User: The site on the beta subunit of Escherichia coli L(+)-tartrate dehydratase mixes positive charges, exposed loop backbone and hydrophobic patches. How can a 93-residue minibinder cover the greasy parts while satisfying the polar groups it takes out of water?

Target sequence: MKKILTTPIKAEDLQDIRVGDVIYLTGTLVTCRDVCHRRLIELKRPIPYDLNGKAIFHAGPIVRKNGDKWEMVSVGPTTSMRMESFEREFIEQTGVKLVVGKGGMGPLTEEGCQKFKALHVIFPAGCAVLAATQVEEIEEVHWTELGMPESLWVCRVKEFGPLIVSIDTHGNNLIAENKKLFAERRDPIVEEICEHVHYIK

Starting binder: SRYARRVRFAIVQVAQDAKEDMDYEGDDGAEEAAELAIENAFELKMLMKQTRDRELRRIIRALERRVEGESDPRKRRLIMRRYARRLMEEVLQ

Backbone model:
């Protein structure tokens, strides 16, 4: 069953979603990675766009001016774990409901997702060109002085995905559970199984 | 073509992200970076399959072999960093 979340997303929309589910996003997706998180959380600079009920994408896109409009050339995910120390507060302060990235996140993000009702989801490897084609329009850009990969690119997307739920609103964390199992059972067979689980994306 | 151009830039994007991943600090950071090198090499391999550029394909294949053949986390980190720089230079030159 194809599950599509449409912004603005409400906490009720996320209640029945669990780790391992595959979902898609329609509506607003805003790129926001390392420097955006630091500006809000460390430097206390308010984000100049209302993220409440919307989605962020840990990504540093490549875009091109095409006439009076922007063209998304490539928008693959940036490693989400680099944002771990910021993400609980980021979710709390902004009201984002969906955090899209690459790889897993840790206990602070787990807490943020459970307490403030948001998901962390993973965009599949090798799909940066596919991701760019799912961007219908770049509607706004903010913080352009940070440079192209760190600017806030406000995108309208349609059925953006597939997105694999890695942290749900119930305290479950798909990647952390797989790493724990791997760490507890270290032999060739367990290591081989855990390697295949890494590709579940 | 437009698609071919997008794939070349996607390779740059992944290479740049991979280089940033390899700059992770701390004890756990070195092991994390080594795991990310495997993931980044796989992502580059998937992009390699979407281009006919002979030099990019050659570089990514070599990266895959070097990463797969190296079990030392610190050496794997250095391999990924070097190949990421090489890929960015190849596309942006």
């Amino acid at each position: 069953m194809k599950k599509i979340l449409t912004t603005p997303i409400k906490a009720e929309d996320l209640q029945d979603i669990r780790v391992g589910d595959v979902i898609y996003l329609t509506g607003t997706l805003v790129t926001c990675r390392d420097v955006c998180h630091r500006r809000l959380i460390e430097l206390k600079r308010p984000i100049p766009y209302d993220l409440n009920g919307k989605a962020i994408f840990h990504a540093g896109p490549i875009v091109r001016k095409n006439g009076d409009k922007w063209e998304m050339v490539s928008v693959g995910p940036t490693t989400s774990m680099r944002m771990e120390s910021f993400e609980r507060e980021f979710i709390e302060q902004t009201g984002v409901k969906l955090v899209v990235g690459k790889g897993g996140m840790g206990p602070l993000t787990e807490e943020g997702c459970q307490k403030f009702k948001a998901l962390h989801v993973i965009f599949p490897a090798g799909c940066a060109v596919l991701a760019a084609t799912q961007v219908e329009e770049i509607e706004e850009v903010h913080w352009t002085e940070l440079g192209m990969p760190e600017s806030l690119w406000v995108c309208r997307v349609k059925e953006f995905g597939p997105l694999i739920v890695s942290i749900d609103t119930h305290g479950n964390n798909l990647i952390a559970e797989n790493k724990k199992l791997f760490a507890e059972r270290r032999d060739p067979i367990v290591e081989e199984i855990c390697e295949h689980v890494h590709y579940i994306k | 073509s437009r698609y071919a151009r997008r794939v070349r830039f996607a390779i740059v994007q992944v290479a740049q992200d991979a280089k940033e991943d390899m700059d992770y600090e701390g004890d756990d950071g070195a092991e994390e970076a080594a795991e990310l090198a495997i993931e980044n090499a796989f992502e580059l391999k998937m992009l390699m399959k979407q281009t006919r550029d002979r030099e990019l394909r050659r570089i990514i294949r070599a990266l895959e072999r070097r990463v797969e053949g190296e079990s030392d986390p610190r050496k794997r980190r250095l391999i990924m960093r070097r190949y990421a720089r090489r890929l960015m230079e190849e596309v942006l030159q």

Expert: The starting design divides the job between two helices. On the first, binder D17, E20 and D21 form salt bridges with target R82, binder Q13 hydrogen-bonds to the backbone of target G60 and G76 and to S74, and binder F9 rests against target I62 and V73. The second helix runs past target K102, A125 and G126. All structures and outcomes here are computed predictions, plausible but untested by experiment.

User: What does Q to T at position 13 of the binder do?

Expert: It is predicted to be severely damaging. Glutamine reaches the target backbone and lies along target S74, V75 and G76, whereas the mutant cannot be placed reliably. Threonine is probably too short to span this site. The starting design remains the running best.

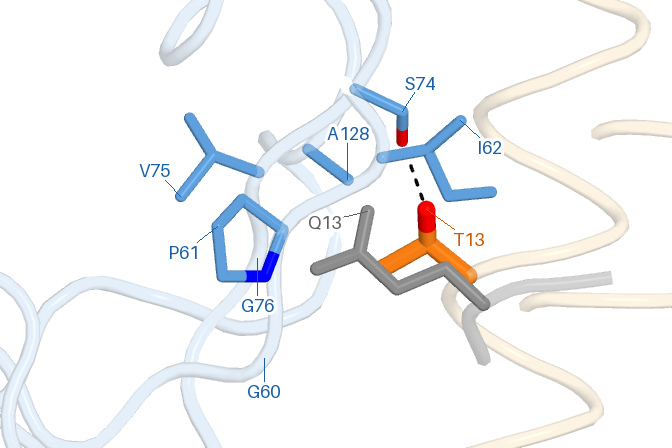
Q to T at position 13, with the old side chain gray, the new one orange, and target residues including G60, S74 and G76 blue. These views use one predicted model apiece and draw its polar contacts as dashes; the text goes by what most predictions agree on, which may be fewer bonds.

User: And Q to N at position 13?

Expert: This mutant scores below the running best. Binder N13 keeps the hydrogen bonds to target G60 and S74 and touches I62, but loses the bond to G76. An amide one carbon shorter seems unable to bridge both loops.

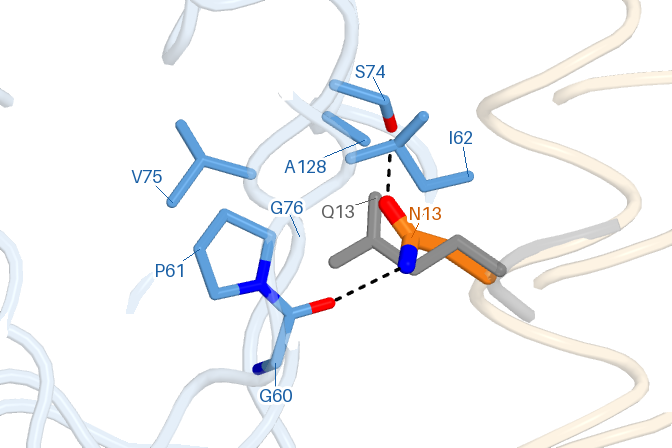
Q to N at position 13, with target G60, I62, S74 and G76.

User: What about Q to M at position 13?

Expert: Predicted binding is greatly reduced, and no dependable arrangement of the complex emerges. Methionine has roughly glutamine's reach but lacks the amide that bonds to the target backbone, which suggests that length alone is insufficient.

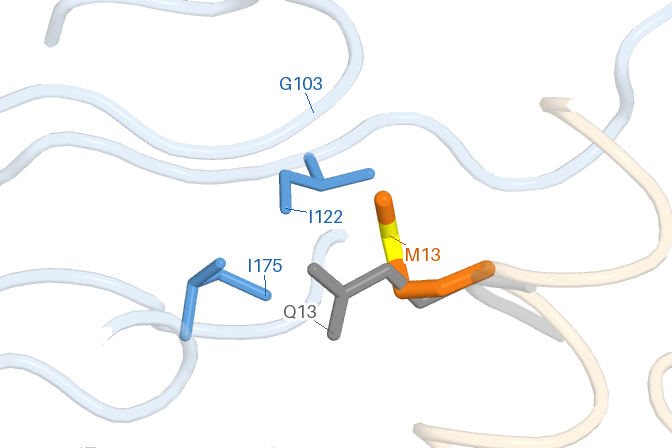
Q to M at position 13, with the old binder overlaid on the new pose, and target G103, I122 and I175.

User: How does Q to D at position 13 fare?

Expert: It gives a large predicted loss, again with an uncertain placement. Aspartate is shorter, cannot donate hydrogen bonds as glutamine does, and would probably be costly to bury beside backbone carbonyls. Binder Q13 stays.

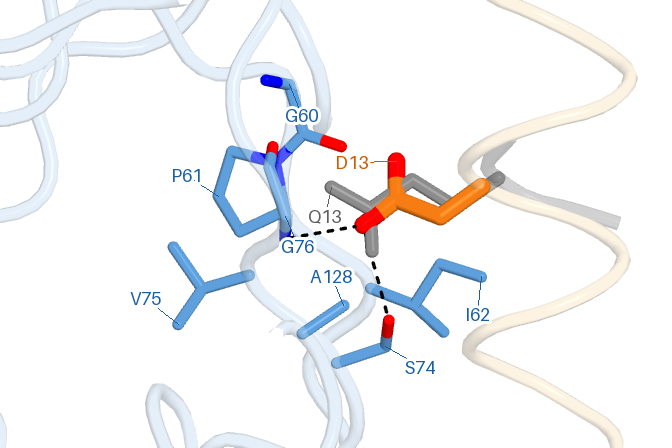
Q to D at position 13, with target G60, S74, V75 and G76.

User: What happens with R to F at position 6?

Expert: The change is predicted to be neutral and is not kept. In the first helix, binder R6 forms a salt bridge with target E71 and bonds to the backbone of M72. Phenylalanine gives these up, keeps contact with target V73 and V129, and adds S74, A128 and A132. The broader packing may offset the lost polar bonds.

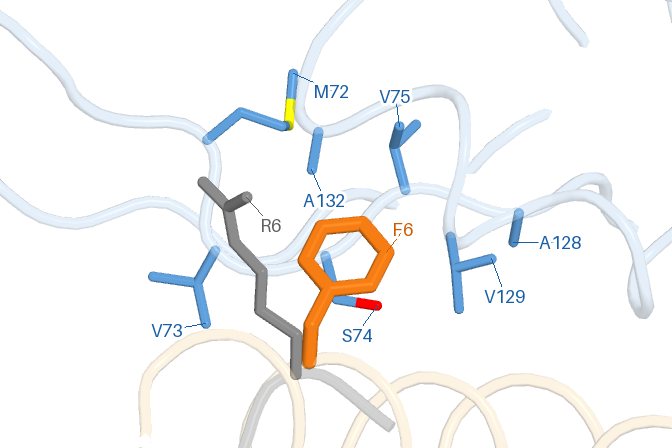
R to F at position 6, with the old binder overlaid on the new pose, and target V73, A128, V129 and A132.

User: And F to Y at position 9?

Expert: Predicted binding is improved, and this mutant becomes the running best. Either ring sits against target I62 and V73, and the hydroxyl shows no new hydrogen bond, so the local contacts do not explain the gain. Elsewhere, binder Q13 shifts its packing toward target I62, and binder K49 meets target C194.

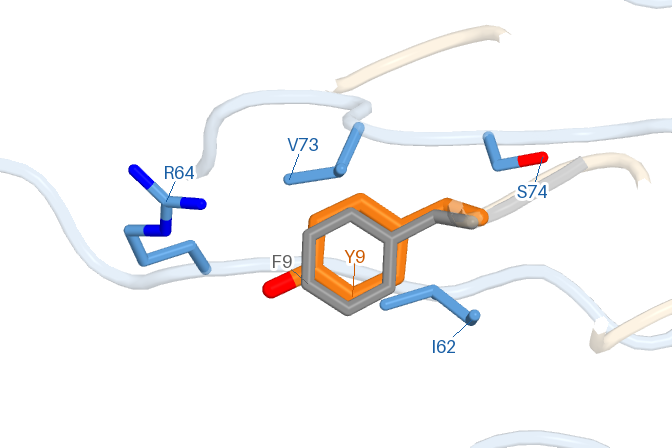
F to Y at position 9, with the old binder overlaid on the new pose, and target I62, R64, V73 and S74.

User: What does E to D at position 35 do?

Expert: Predicted binding is unchanged, so the running best keeps E35. This second-helix glutamate forms a salt bridge with target K179, which the shorter aspartate only grazes. That bridge appears to contribute little.

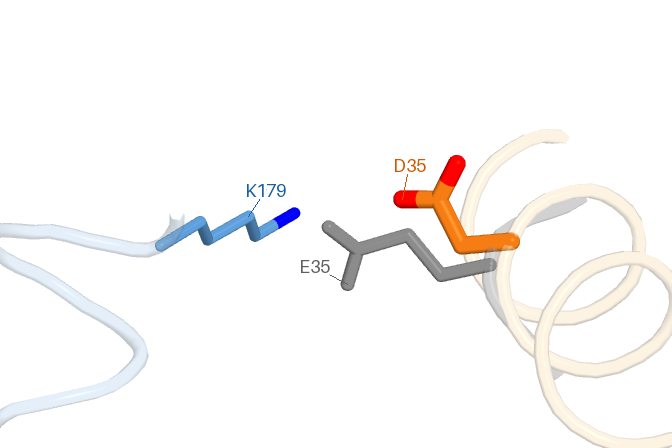
E to D at position 35, with target K179.

User: How about V to Y at position 12?

Expert: It brings a slight predicted gain and is carried forward with binder Y9. Valine at this first-helix position has no lasting contact with the target, while tyrosine just reaches target I62. The ring may cover a little more hydrophobic surface, though contacts also shift elsewhere.

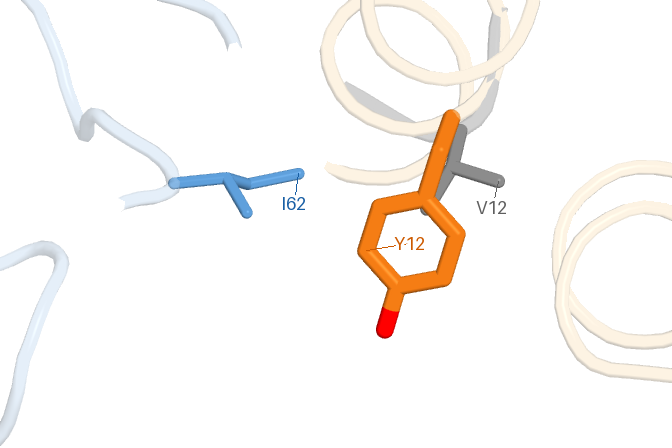
V to Y at position 12, with target I62.

User: And Q to Y at position 50?

Expert: This is predicted to be deleterious and is dropped. In the second helix, binder Q50 bonds to the backbone of target G126 and touches C194 and V197. Tyrosine retains all of that and adds contacts including target V129, I193 and I200. However, binder R6 loses target V129 and T133, so the bulky ring may gain its contacts at the first helix's expense.

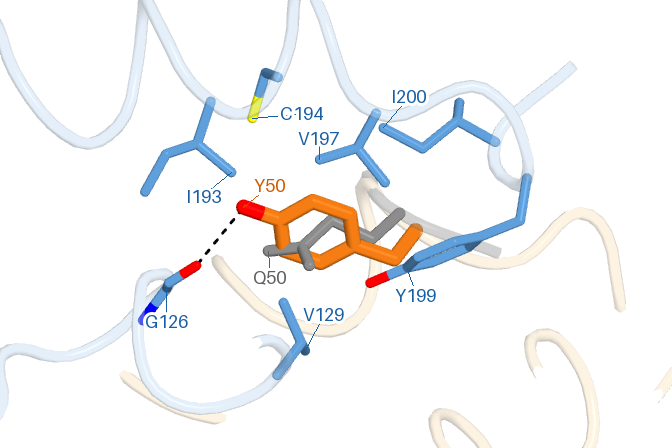
Q to Y at position 50, with target G126, V129, I193, C194 and V197.

User: With Y9 and Y12 in the binder, what does Q to T at position 13 do?

Expert: It scores below the running best. Threonine bonds to target S74 and touches G76, but glutamine's bonds to the backbone of target G60, S74 and G76 are gone. A short hydroxyl side chain apparently replaces only part of that network.

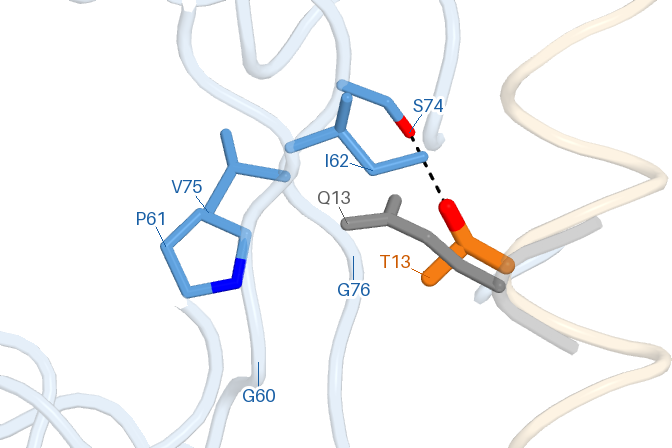
Q to T at position 13, with target G60, I62, S74 and G76.

User: And Q to W at position 13?

Expert: The predicted loss is large. Tryptophan bonds to target S74 and spreads across V75, G76, P77, A125 and A128, yet forfeits the backbone bonds. Binder R6 and V7 also lose target V129, suggesting that the ring displaces the helix. The running best stands.

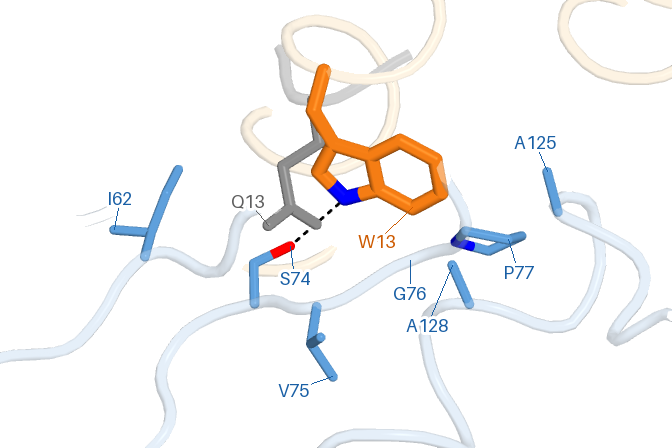
Q to W at position 13, with target S74, G76, P77, A125 and A128.

User: What comes of E to Y at position 25?

Expert: It is predicted to be advantageous and joins the running best. Binder E25, in the first helix, has no consistent target partner, and tyrosine only brushes target M81. An aromatic ring may suit methionine better than a carboxylate does, but so light a touch is an incomplete explanation. Farther off, binder Y3 gains target V197 and H198, and binder R6 bonds to the backbone of target K201.

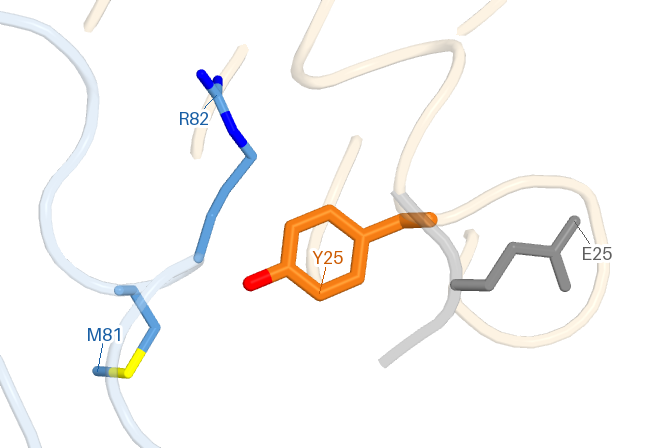
E to Y at position 25, with target M81 and R82.

User: How does A to Y at position 10 compare?

Expert: Predicted binding is reduced, so alanine stays. Binder A10, in the first helix, skims target S74 and A128, while tyrosine presses against target G76, P77, A128 and V129. Binder R6 loses target V129 and K201, which suggests there is too little room for a ring without rearrangement.

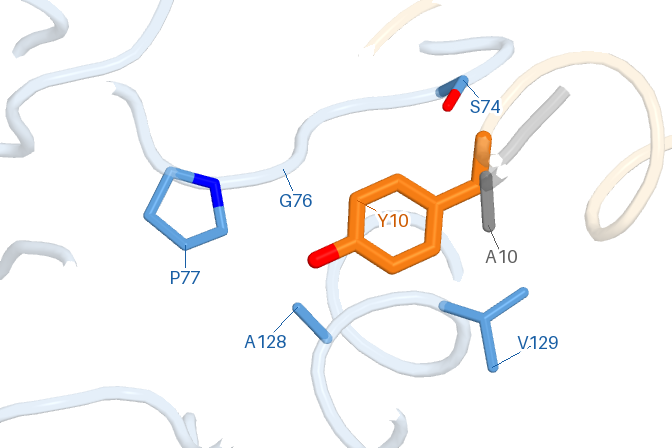
A to Y at position 10, with target G76, P77, A128 and V129.

User: What about Y to R at position 3?

Expert: It probably scores below the running best, though with some doubt, and is not adopted. Near the start of the first helix, binder Y3 lies against target V197 and H198, whereas arginine hardly reaches V197. A flexible, charged chain may cover this patch less well than a ring.

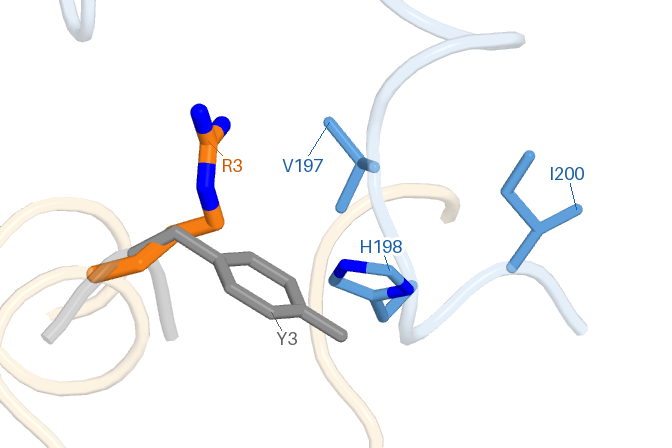
Y to R at position 3, with target V197, H198 and I200.

User: And F to E at position 42?

Expert: The result is a slight predicted loss, so phenylalanine stays. Binder F42, in the second helix, leans on target R186. Glutamate could in principle pair with that arginine, but it makes no stable target contact, perhaps because target D187 is nearby.

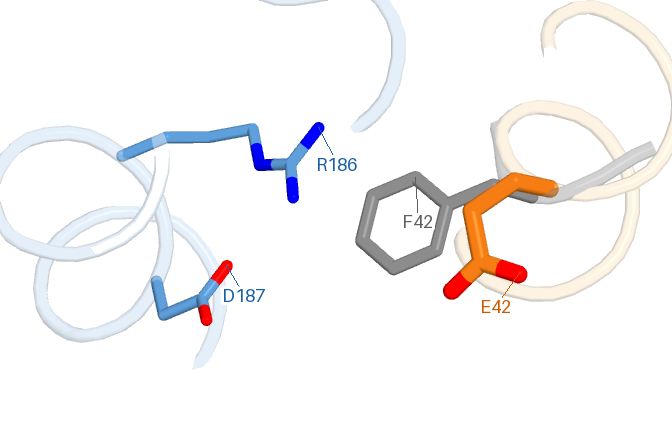
F to E at position 42, with target R186 and D187.

User: What does R to L at position 6 do?

Expert: It is predicted to be mildly damaging and is not kept. Leucine still touches target V129 but loses T133 and the bond to the K201 backbone. Since phenylalanine is tolerated here in the starting design, a larger surface may make up for arginine's polar bonds in a way that leucine cannot.

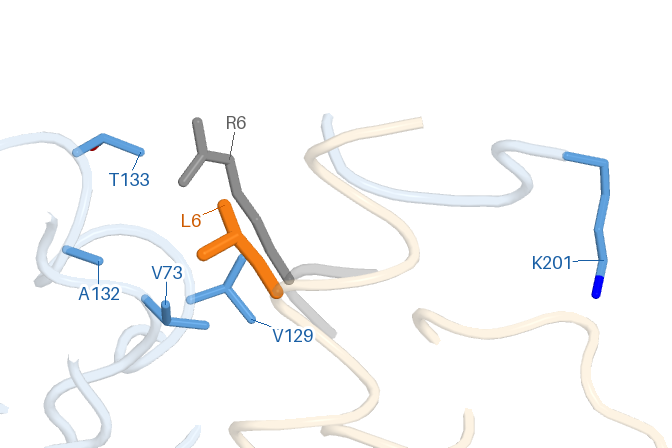
R to L at position 6, with target V129, T133 and K201.

User: Which design is best overall?

Expert: The one combining F to Y at position 9, V to Y at position 12 and E to Y at position 25. It scores far above the start, and its interface is predicted with confidence.

Final binder: SRYARRVRYAIYQVAQDAKEDMDYYGDDGAEEAAELAIENAFELKMLMKQTRDRELRRIIRALERRVEGESDPRKRRLIMRRYARRLMEEVLQ

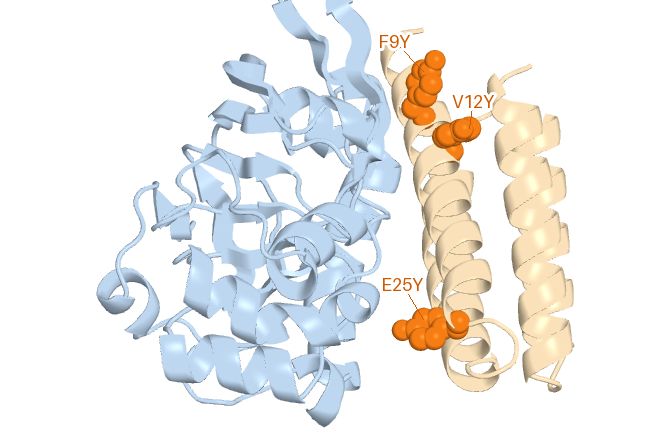
The final complex, with the target pale blue, the binder pale orange, and side chains that differ from the start as orange spheres.

User: So what does this target want from a binder?

Expert: Most clearly, the predictions favor glutamine at binder position 13, whose amide reaches the backbone of target G60, S74 and G76. Binder D17, E20 and D21 meet the positive cluster of target R33, R82 and K102, although no mutant tests them.

Around that polar center, the predictions favor tyrosine at binder positions 9 and 25, beside target I62 and M81 respectively, and slightly at 12. They lean toward keeping rings at binder positions 3 and 42, accept arginine or phenylalanine at 6, and allow either acid at 35.

They argue against shortening, enlarging or removing the amide side chain at binder position 13, and against tyrosine in place of binder A10 or Q50, where added contact comes with weaker predicted binding.